The target is a bacterial four helix bundle protein, with this sequence: MAKIERFEDLNCWKDARILVREIYFVCEEGKHAKDFDTKSQLKRAALSVMNNIAEGFGRFSSKDFIRFLNIAQSSALEVRSIFYVALDIGYLTTEKVAELQKLTDDSRNQILGLIRYLNTKTKNESQG

The starting binder is a nanobody (VHH) of 122 residues: DVQLVESGGGLVQAGGSLRLSCAASGFTFSEFVMYWGRQAPGKGREWVSGIRPDGITTAYASSVKGRFTISRDNAKNTLYLQMNNLKPEDTALYYCARKVLDLEEGRFSAYWGQGTQVTVSS

A model of the two together, with the target as the first chain:
């Protein structure tokens, strides 16, 4: 089906949902569970990825959608950055950080691909 | 099956008012951004107005702003367009539509209804 009717059907949103789930799991393990500041920032950034995709899909125009997708991909970079803190203070192993950063990059790459596709196809949507 | 059925069109004199309705079925109406569009004879389809699921966030084409009001009743699965101070250039077939992302076109597009005719005489 070439028509996407709900944000839940976007691949970038599906990937972001998986990333958020994994982040919530790791934030409740071991020493990370007791560091409210670190886990709060990580969860907030991860939710921002997921929620900005959904908000953008709910806008009237593709230009607005792209704007919110850019916020979402920027939040994915924030998530990626915070994982280095978790590594350096010993909350997560090198292998776990690499795994989570790959999930983050996969979600971000899906968002960037959609942005590029929408930019390539955009014309005359200024009235929507 | 998605169905959008417009009604309330007709012949009206310039300066008059009409209220269009769109009965929606076959999908969860309350979850979708909805549009009104129109097509005048010999012209392409034009976006007129949009409304988000919250029933509050709206947008209008510049040609109708201040004269038309979009609304929705999510409990009744019905979309409305109140058209005031109608002008001959508002003469068109009016469609309600459900917003979708069209991957072939790479932009937001719509599932359209069959339309209801509005004719504004001088």
């Amino acid at each position: 089906m070439a028509k996407i009717e709900r944000f839940e059907d976007l691949n970038c949103w599906k990937d972001a949902r998986i990333l958020v789930r994994e982040i919530y799991f790791v934030c409740e393990e071991g020493k990370h569970a007791k560091d409210f500041d670190t886990k709060s920032q990580l969860k907030r950034a991860a939710l921002s990825v997921m929620n900005n995709i959904a908000e953008g899909f709910g806008r009237f125009s593709s230009k607005d959608f792209i704007r919110f997708l850019n916020i979402a991909q920027s939040s994915a970079l924030e998530v990626r950055s915070i994982f280095y803190v978790a590594l350096d203070i010993g909350y997560l192993t090198t292998e776990k950080v690499a795994e989570l950063q790959k999930l983050t990059d996969d979600s971000r790459n899906q968002i960037l691909g959609l942005i590029r596709y929408l930019n390539t196809k955009t014309k005359n949507e200024s009235q929507g | 099956d998605v169905q959008l059925v417009e009604s309330g069109g007709g012949l009206v004199q310039a300066g008059g008012s009409l209220r269009l309705s769109c009965a929606a079925s076959g999908f969860t109406f309350s979850e979708f951004v909805m549009y009104w569009g129109r097509q005048a004879p010999g012209k392409g389809r034009e976006w007129v107005s949009g409304i988000r699921p919250d029933g509050i966030t709206t947008a209008y084409a510049s040609s109708v702003k201040g004269r038309f009001t979009i609304s929705r009743d999510n409990a009744k699965n019905t979309l409305y367009l109140q058209m005031n101070n109608l002008k001959p250039e508002d003469t068109a077939l009016y469609y309600c539509a459900r917003k979708v992302l069209d991957l072939e076109e790479g932009r937001f597009s719509a599932y359209w209804g069959q339309g209801t005719q509005v004719t504004v005489s001088s």

The site combines several parts of the target. One is the N-terminal loop, M1 to R6, with L10 nearby. Another runs from E55 to F65, partly helix and partly loop, and mixes phenylalanines with glycines and polar residues. The rest comes from the helix bearing Y117, L118 and K121 and the tail that ends at G128.

Residues are numbered sequentially along each chain, not by an antibody scheme. Every structure here, and every gain, loss or tie, is computed rather than measured. Each trial edits the best design so far, called the parent. The first parent is the starting binder, which cannot be placed on the target with confidence.

Trial 1 is L103V, in the binder's CDR3. Carrying this edit, the nanobody is predicted to be a weaker binder than the parent. Valine is shorter than leucine and branches closer to the backbone, but neither design has a reliable pose, so contacts cannot explain the loss. L103 stays.

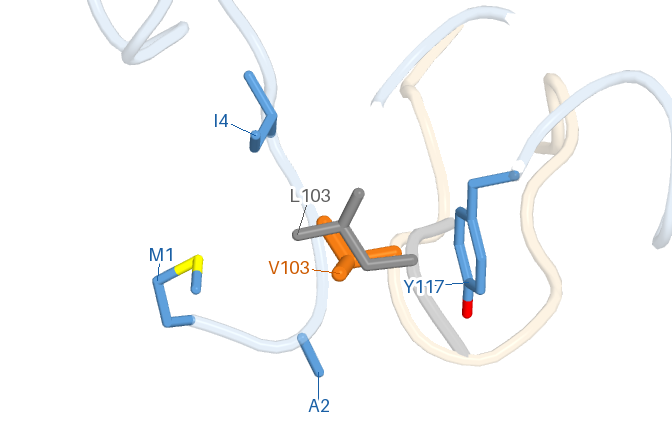
L103V with target M1, A2, I4 and Y117; in the close-ups the old side chain is gray, the new one orange and the target's residues blue. The close-ups each come from a single predicted structure, whose polar contacts are dashed; the discussion ignores those that don't recur across predictions.

Trial 2 is L103H+Y111R, both in CDR3. In a word, the prediction is: worse. An aliphatic side chain becomes a polar ring, and an aromatic one becomes a positive charge. Again there is no trustworthy complex to inspect, and the two effects cannot be separated. Both edits are dropped.

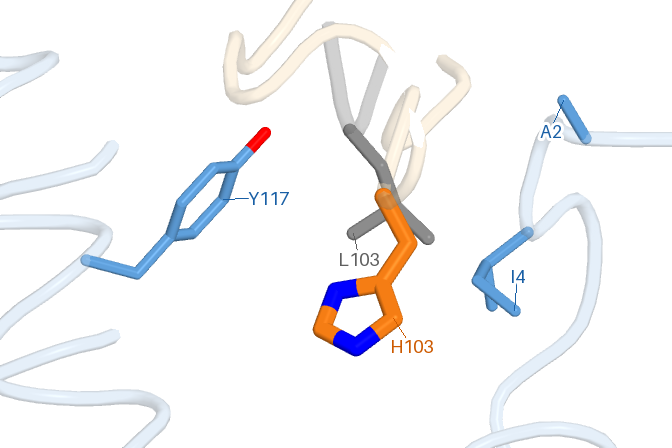
L103H with target A2, I4 and Y117.

Trial 3 is K99Q, in CDR3. By the prediction, it may render the binder more potent at binding the target than the parent. A credible pose now appears, in which Q99 hydrogen bonds to the backbone of target R59. A neutral amide plausibly sits more comfortably beside that arginine than a positively charged lysine does. K99Q is carried forward.

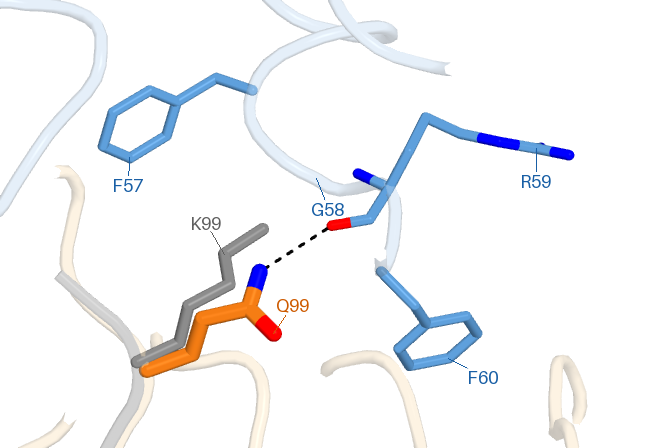
K99Q with target F57, G58, R59 and F60.

Trial 4 is G106Y, in CDR3. Should the binder carry it, its affinity is expected to fall sharply. In the parent, G106 just grazes target S62, Y117, L118 and K121; with tyrosine, the pose becomes uncertain. There may be no room for a ring, or the loop may need glycine's backbone freedom. G106 stays.

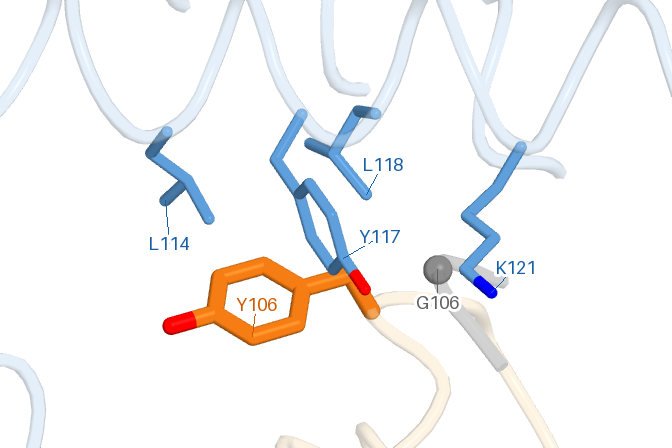
G106Y with target L114, Y117, L118 and K121.

Trial 5 is V100L+S109R, both in CDR3. For the modelled complex, this is an affinity-reducing change. The parent's V100 rests against target E5, and its S109 lightly brushes target K3. The variant has no dependable placement. An arginine near that lysine could be repelled, but the longer leucine could also be responsible. Neither edit is kept.

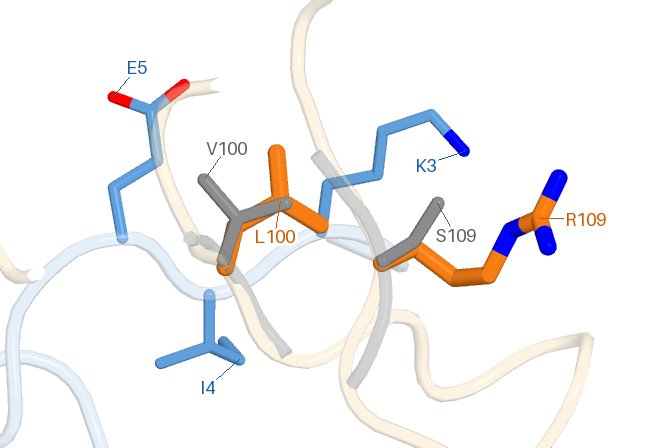
V100L+S109R with target K3, I4 and E5.

Trial 6 is F32Y, in CDR1. Relative to the parent, it is predicted to bind far worse. F32 lies against target E5, and adding a single hydroxyl leaves the binder without a convincing pose. Perhaps the ring sits too snugly to accept an extra polar atom, which would need both space and a hydrogen bond partner. F32 stays.

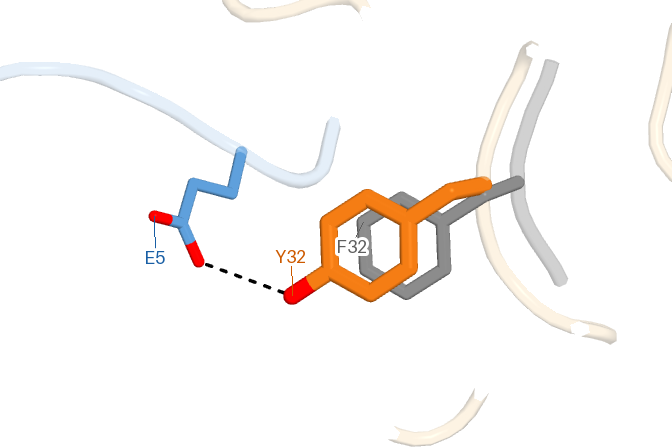
F32Y with target E5.

Trial 7 is G50S+R98K, in CDR2 and CDR3 respectively. Carrying both, the binder is predicted to hold the target more weakly than the parent does. G50 skims target F60, while R98 forms a salt bridge with target E5; the variant cannot be reliably placed. Lysine keeps the charge but lacks arginine's reach and flat, hydrogen bonding tip, and serine adds bulk near F60. Either could matter, and both are discarded.

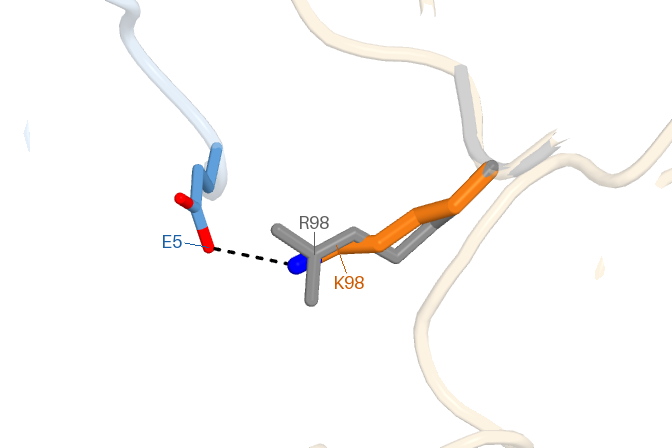
R98K with target E5.

Trial 8 is V33Y+F108S, in CDR1 and CDR3. Summed up briefly, the prediction is: much worse. In the parent, V33 contacts target G58 and F60, and F108 nestles among target F57, F60, S61, S62 and F65. No clear pose survives the edits. Serine would give up that aromatic packing and tyrosine might crowd F60, though this trial cannot apportion the damage. The parent stands.

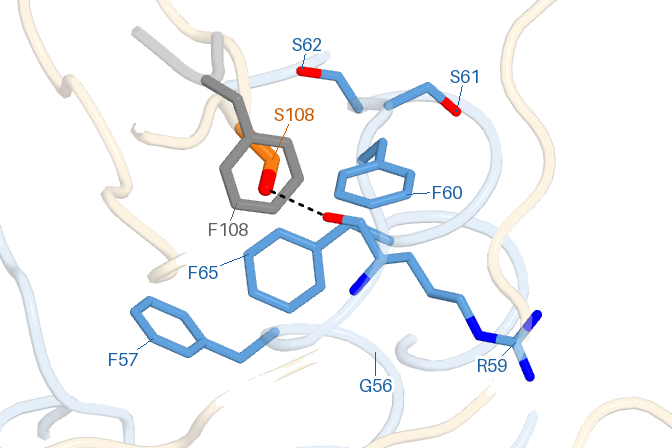
F108S with target G56, F57, R59, F60, S61, S62 and F65.

Trial 9 is A59W, in CDR2. As modelled, it may leave the binder less potent at binding than the parent. The methyl group of A59 already meets target F60, and with tryptophan the placement is unresolved. A large ring next to a phenylalanine helps only if there is space for it, and here there may be too little. A59 stays.

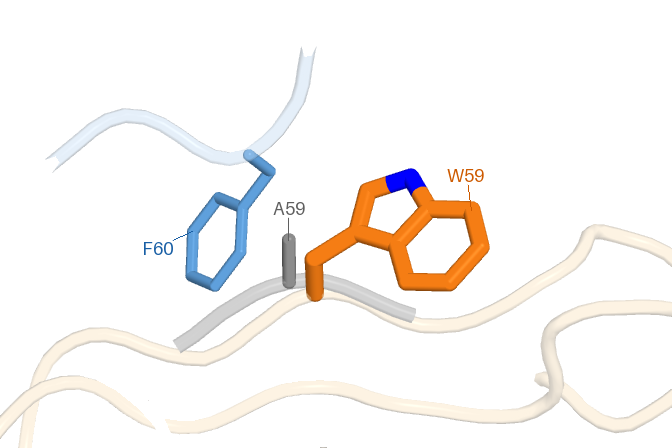
A59W with target F60.

Trial 10 is L101M, in CDR3. Should the binder carry it, its computed affinity falls. L101 makes a backbone-to-backbone hydrogen bond with target I4 and packs against target I4, F57 and F65. Methionine is also hydrophobic, yet gives no firm pose, which suggests that leucine's compact, branched shape matters. L101 stays.

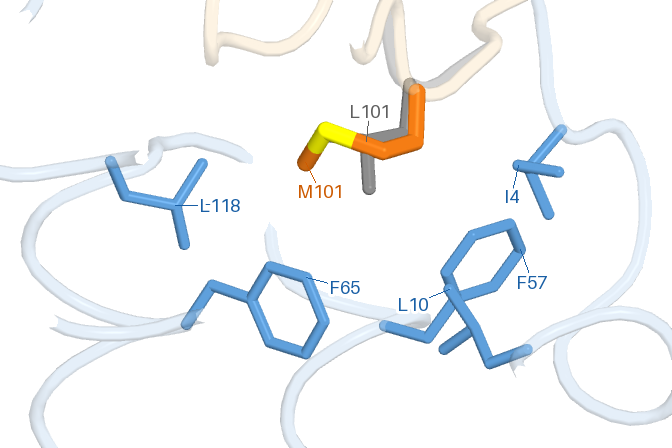
L101M with target I4, L10, F57, F65 and L118.

Trial 11 is T58Y, in CDR2. For the binder in complex with the target, this is predicted to be a strongly affinity-reducing change. T58 has only a glancing contact with target F60, and the variant's position on the target is uncertain. So slight a contact does not explain so large a loss, although the bigger ring might disturb CDR2. The edit is dropped.

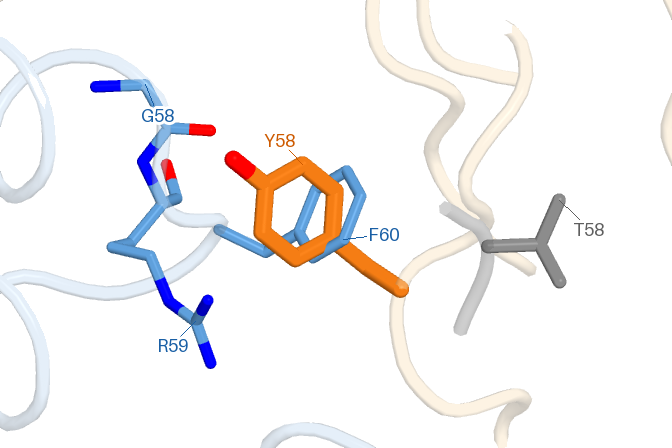
T58Y, laid onto the parent's pose, with target G58, R59 and F60.

Trial 12 is V100H, in CDR3. Relative to the parent, it is predicted to bind far better. Valine leans on target E5 alone, whereas histidine contacts both K3 and E5. Its flat, polar ring may suit these charged neighbours better than a small hydrophobic group. The gain comes even though binder Y111 loses its hydrogen bond to target E5. V100H joins K99Q in the parent.

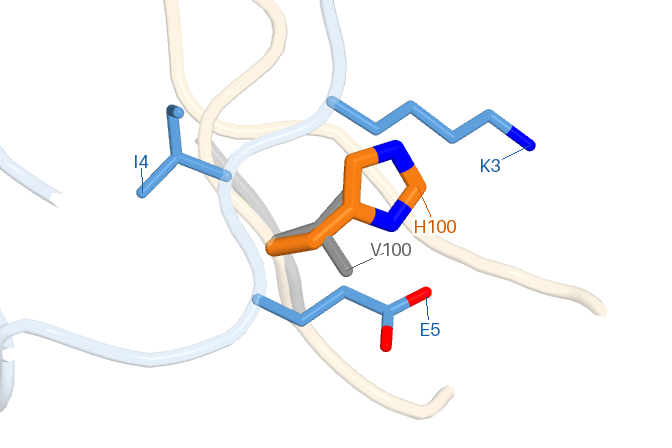
V100H with target K3, I4 and E5.

Trial 13 is E31D+A110G, in CDR1 and CDR3. Carrying the pair, the nanobody is expected to be a stronger binder than the parent. The shorter D31 keeps the salt bridge to target R6, and position 110 has no steady target contact before or after. Elsewhere, binder F32 gains packing with target R6, and framework residues R45 and W47 reach target G128 and Q127 respectively, while binder L101 loses its packing against target I4. The binder may be settling a little differently, but neither edit can be credited alone. Both are carried forward.

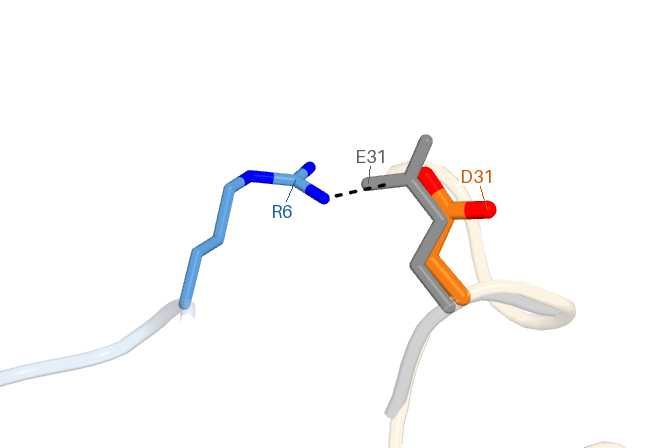
E31D with target R6.

Trial 14 is Q99K, which restores the starting residue in CDR3. The predicted outcome, in one word, is worse. Q99 hydrogen bonds to the backbone of target R59, and lysine reaches the backbones of both F57 and R59. Binder Y35 gains a hydrogen bond to the backbone of target F60, and binder F108 gains packing and a backbone hydrogen bond with target S62. However, binder W47 loses its packing with target F60 and Q127, as does binder R45 with target G128. Those losses, or the charge near R59, may outweigh the new bonds. Q99 stays.

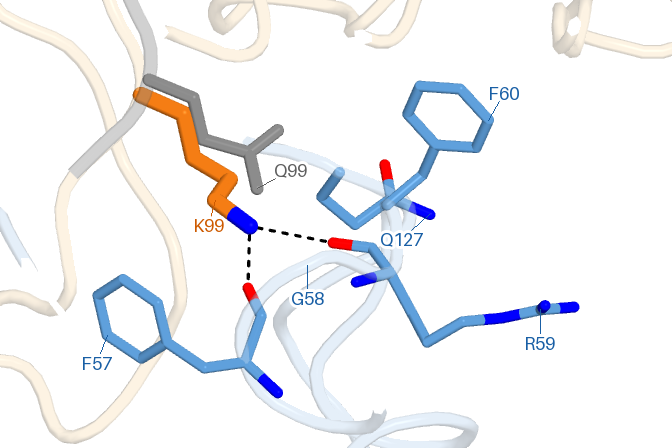
Q99K with target F57, G58, R59, F60 and Q127.

Trial 15 is L101W, in CDR3. By the prediction, it may render the binder far less potent at binding than the parent. Tryptophan keeps leucine's backbone bond to target I4 and its packing with F57 and F65, and adds packing with I4, S62 and L118. Binder R52, E104 and F108 gain contacts with target G58, Y117 and R59 respectively, while binder R45, W47 and E104 lose packing with target G128, Q127 and M1. Touching more residues need not mean fitting better: the bulky ring may push the interface out of register. L101 stays.

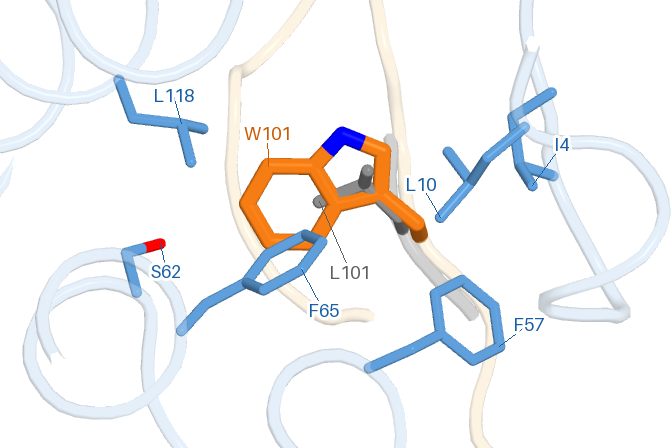
L101W with target I4, L10, F57, S62, F65 and L118.

Trial 16 is G50W, in CDR2. Should the binder carry it, its affinity is expected to drop steeply. G50 lies at the edge of contact with target F60, and the tryptophan variant has no reliable pose. Binder V33, W47, R52 and A59 already surround that phenylalanine, so a large side chain probably intrudes on its space. G50 stays.

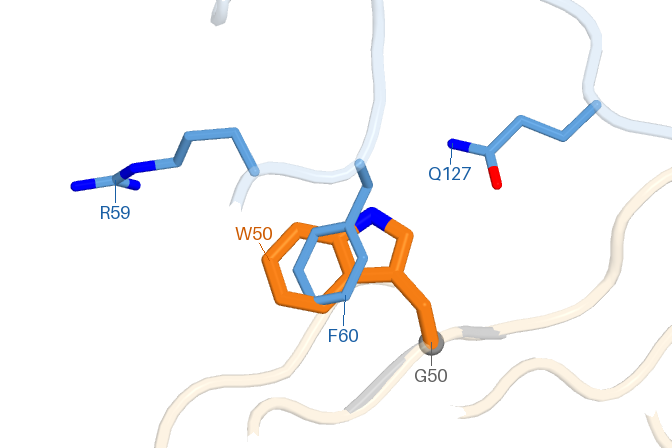
G50W, laid onto the parent's pose, with target R59, F60 and Q127.

Trial 17 is T57N, in CDR2. For the modelled complex, this is a roughly affinity-neutral change. Threonine and asparagine are both small and polar, and each only brushes target F60. Binder R45 loses its packing with target G128, which hints that this contact contributes little. With no clear gain, the parent is retained.

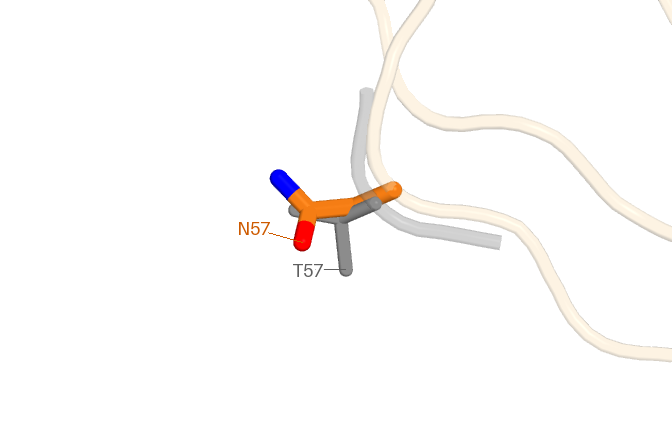
T57N, with no target residue close enough to be drawn.

The best design overall comes from trial 13 and carries E31D+K99Q+V100H+A110G. It is predicted to bind far better than the start, with moderate confidence in its modelled interface. Its sequence is: DVQLVESGGGLVQAGGSLRLSCAASGFTFSDFVMYWGRQAPGKGREWVSGIRPDGITTAYASSVKGRFTISRDNAKNTLYLQMNNLKPEDTALYYCARQHLDLEEGRFSGYWGQGTQVTVSS

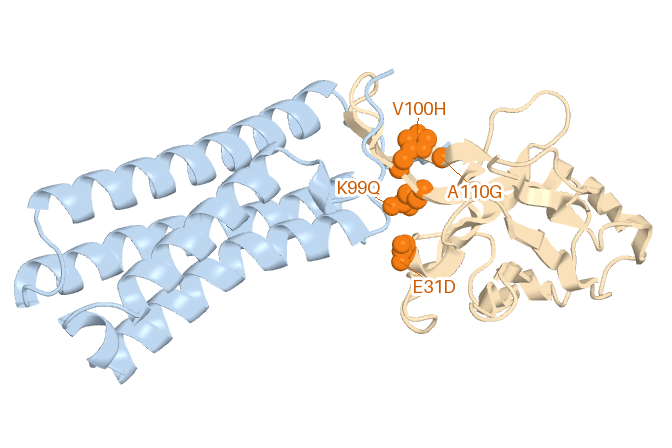
The whole final complex, with the target pale blue, the binder pale orange and the side chains that differ from the start as orange spheres.

What, then, does this target want? Along its N-terminal loop, the predictions favor complementary charges and backbone pairing. Binder D31 meets target R6, binder R98 meets target E5, and binder F32 lies against both target residues. The polar ring of H100 spans target K3 and E5, while L101 and L103 pair their backbones with target I4 and A2.

Around the target's F57, F60 and F65, the predictions favor closely fitted hydrophobic groups: leucine at binder position 101, phenylalanine at 108, and V33, W47 and A59 around F60, with glycine at 50 leaving room. Binder R52 adds a salt bridge to target E55, and at position 99 neutral glutamine is preferred to lysine for bonding to the backbone of target R59.

The main thing to avoid is added bulk at binder positions 32, 50, 58, 59, 101 and 106. At each, tyrosine or tryptophan introduced alone lowers the predicted affinity, even where it creates new contacts.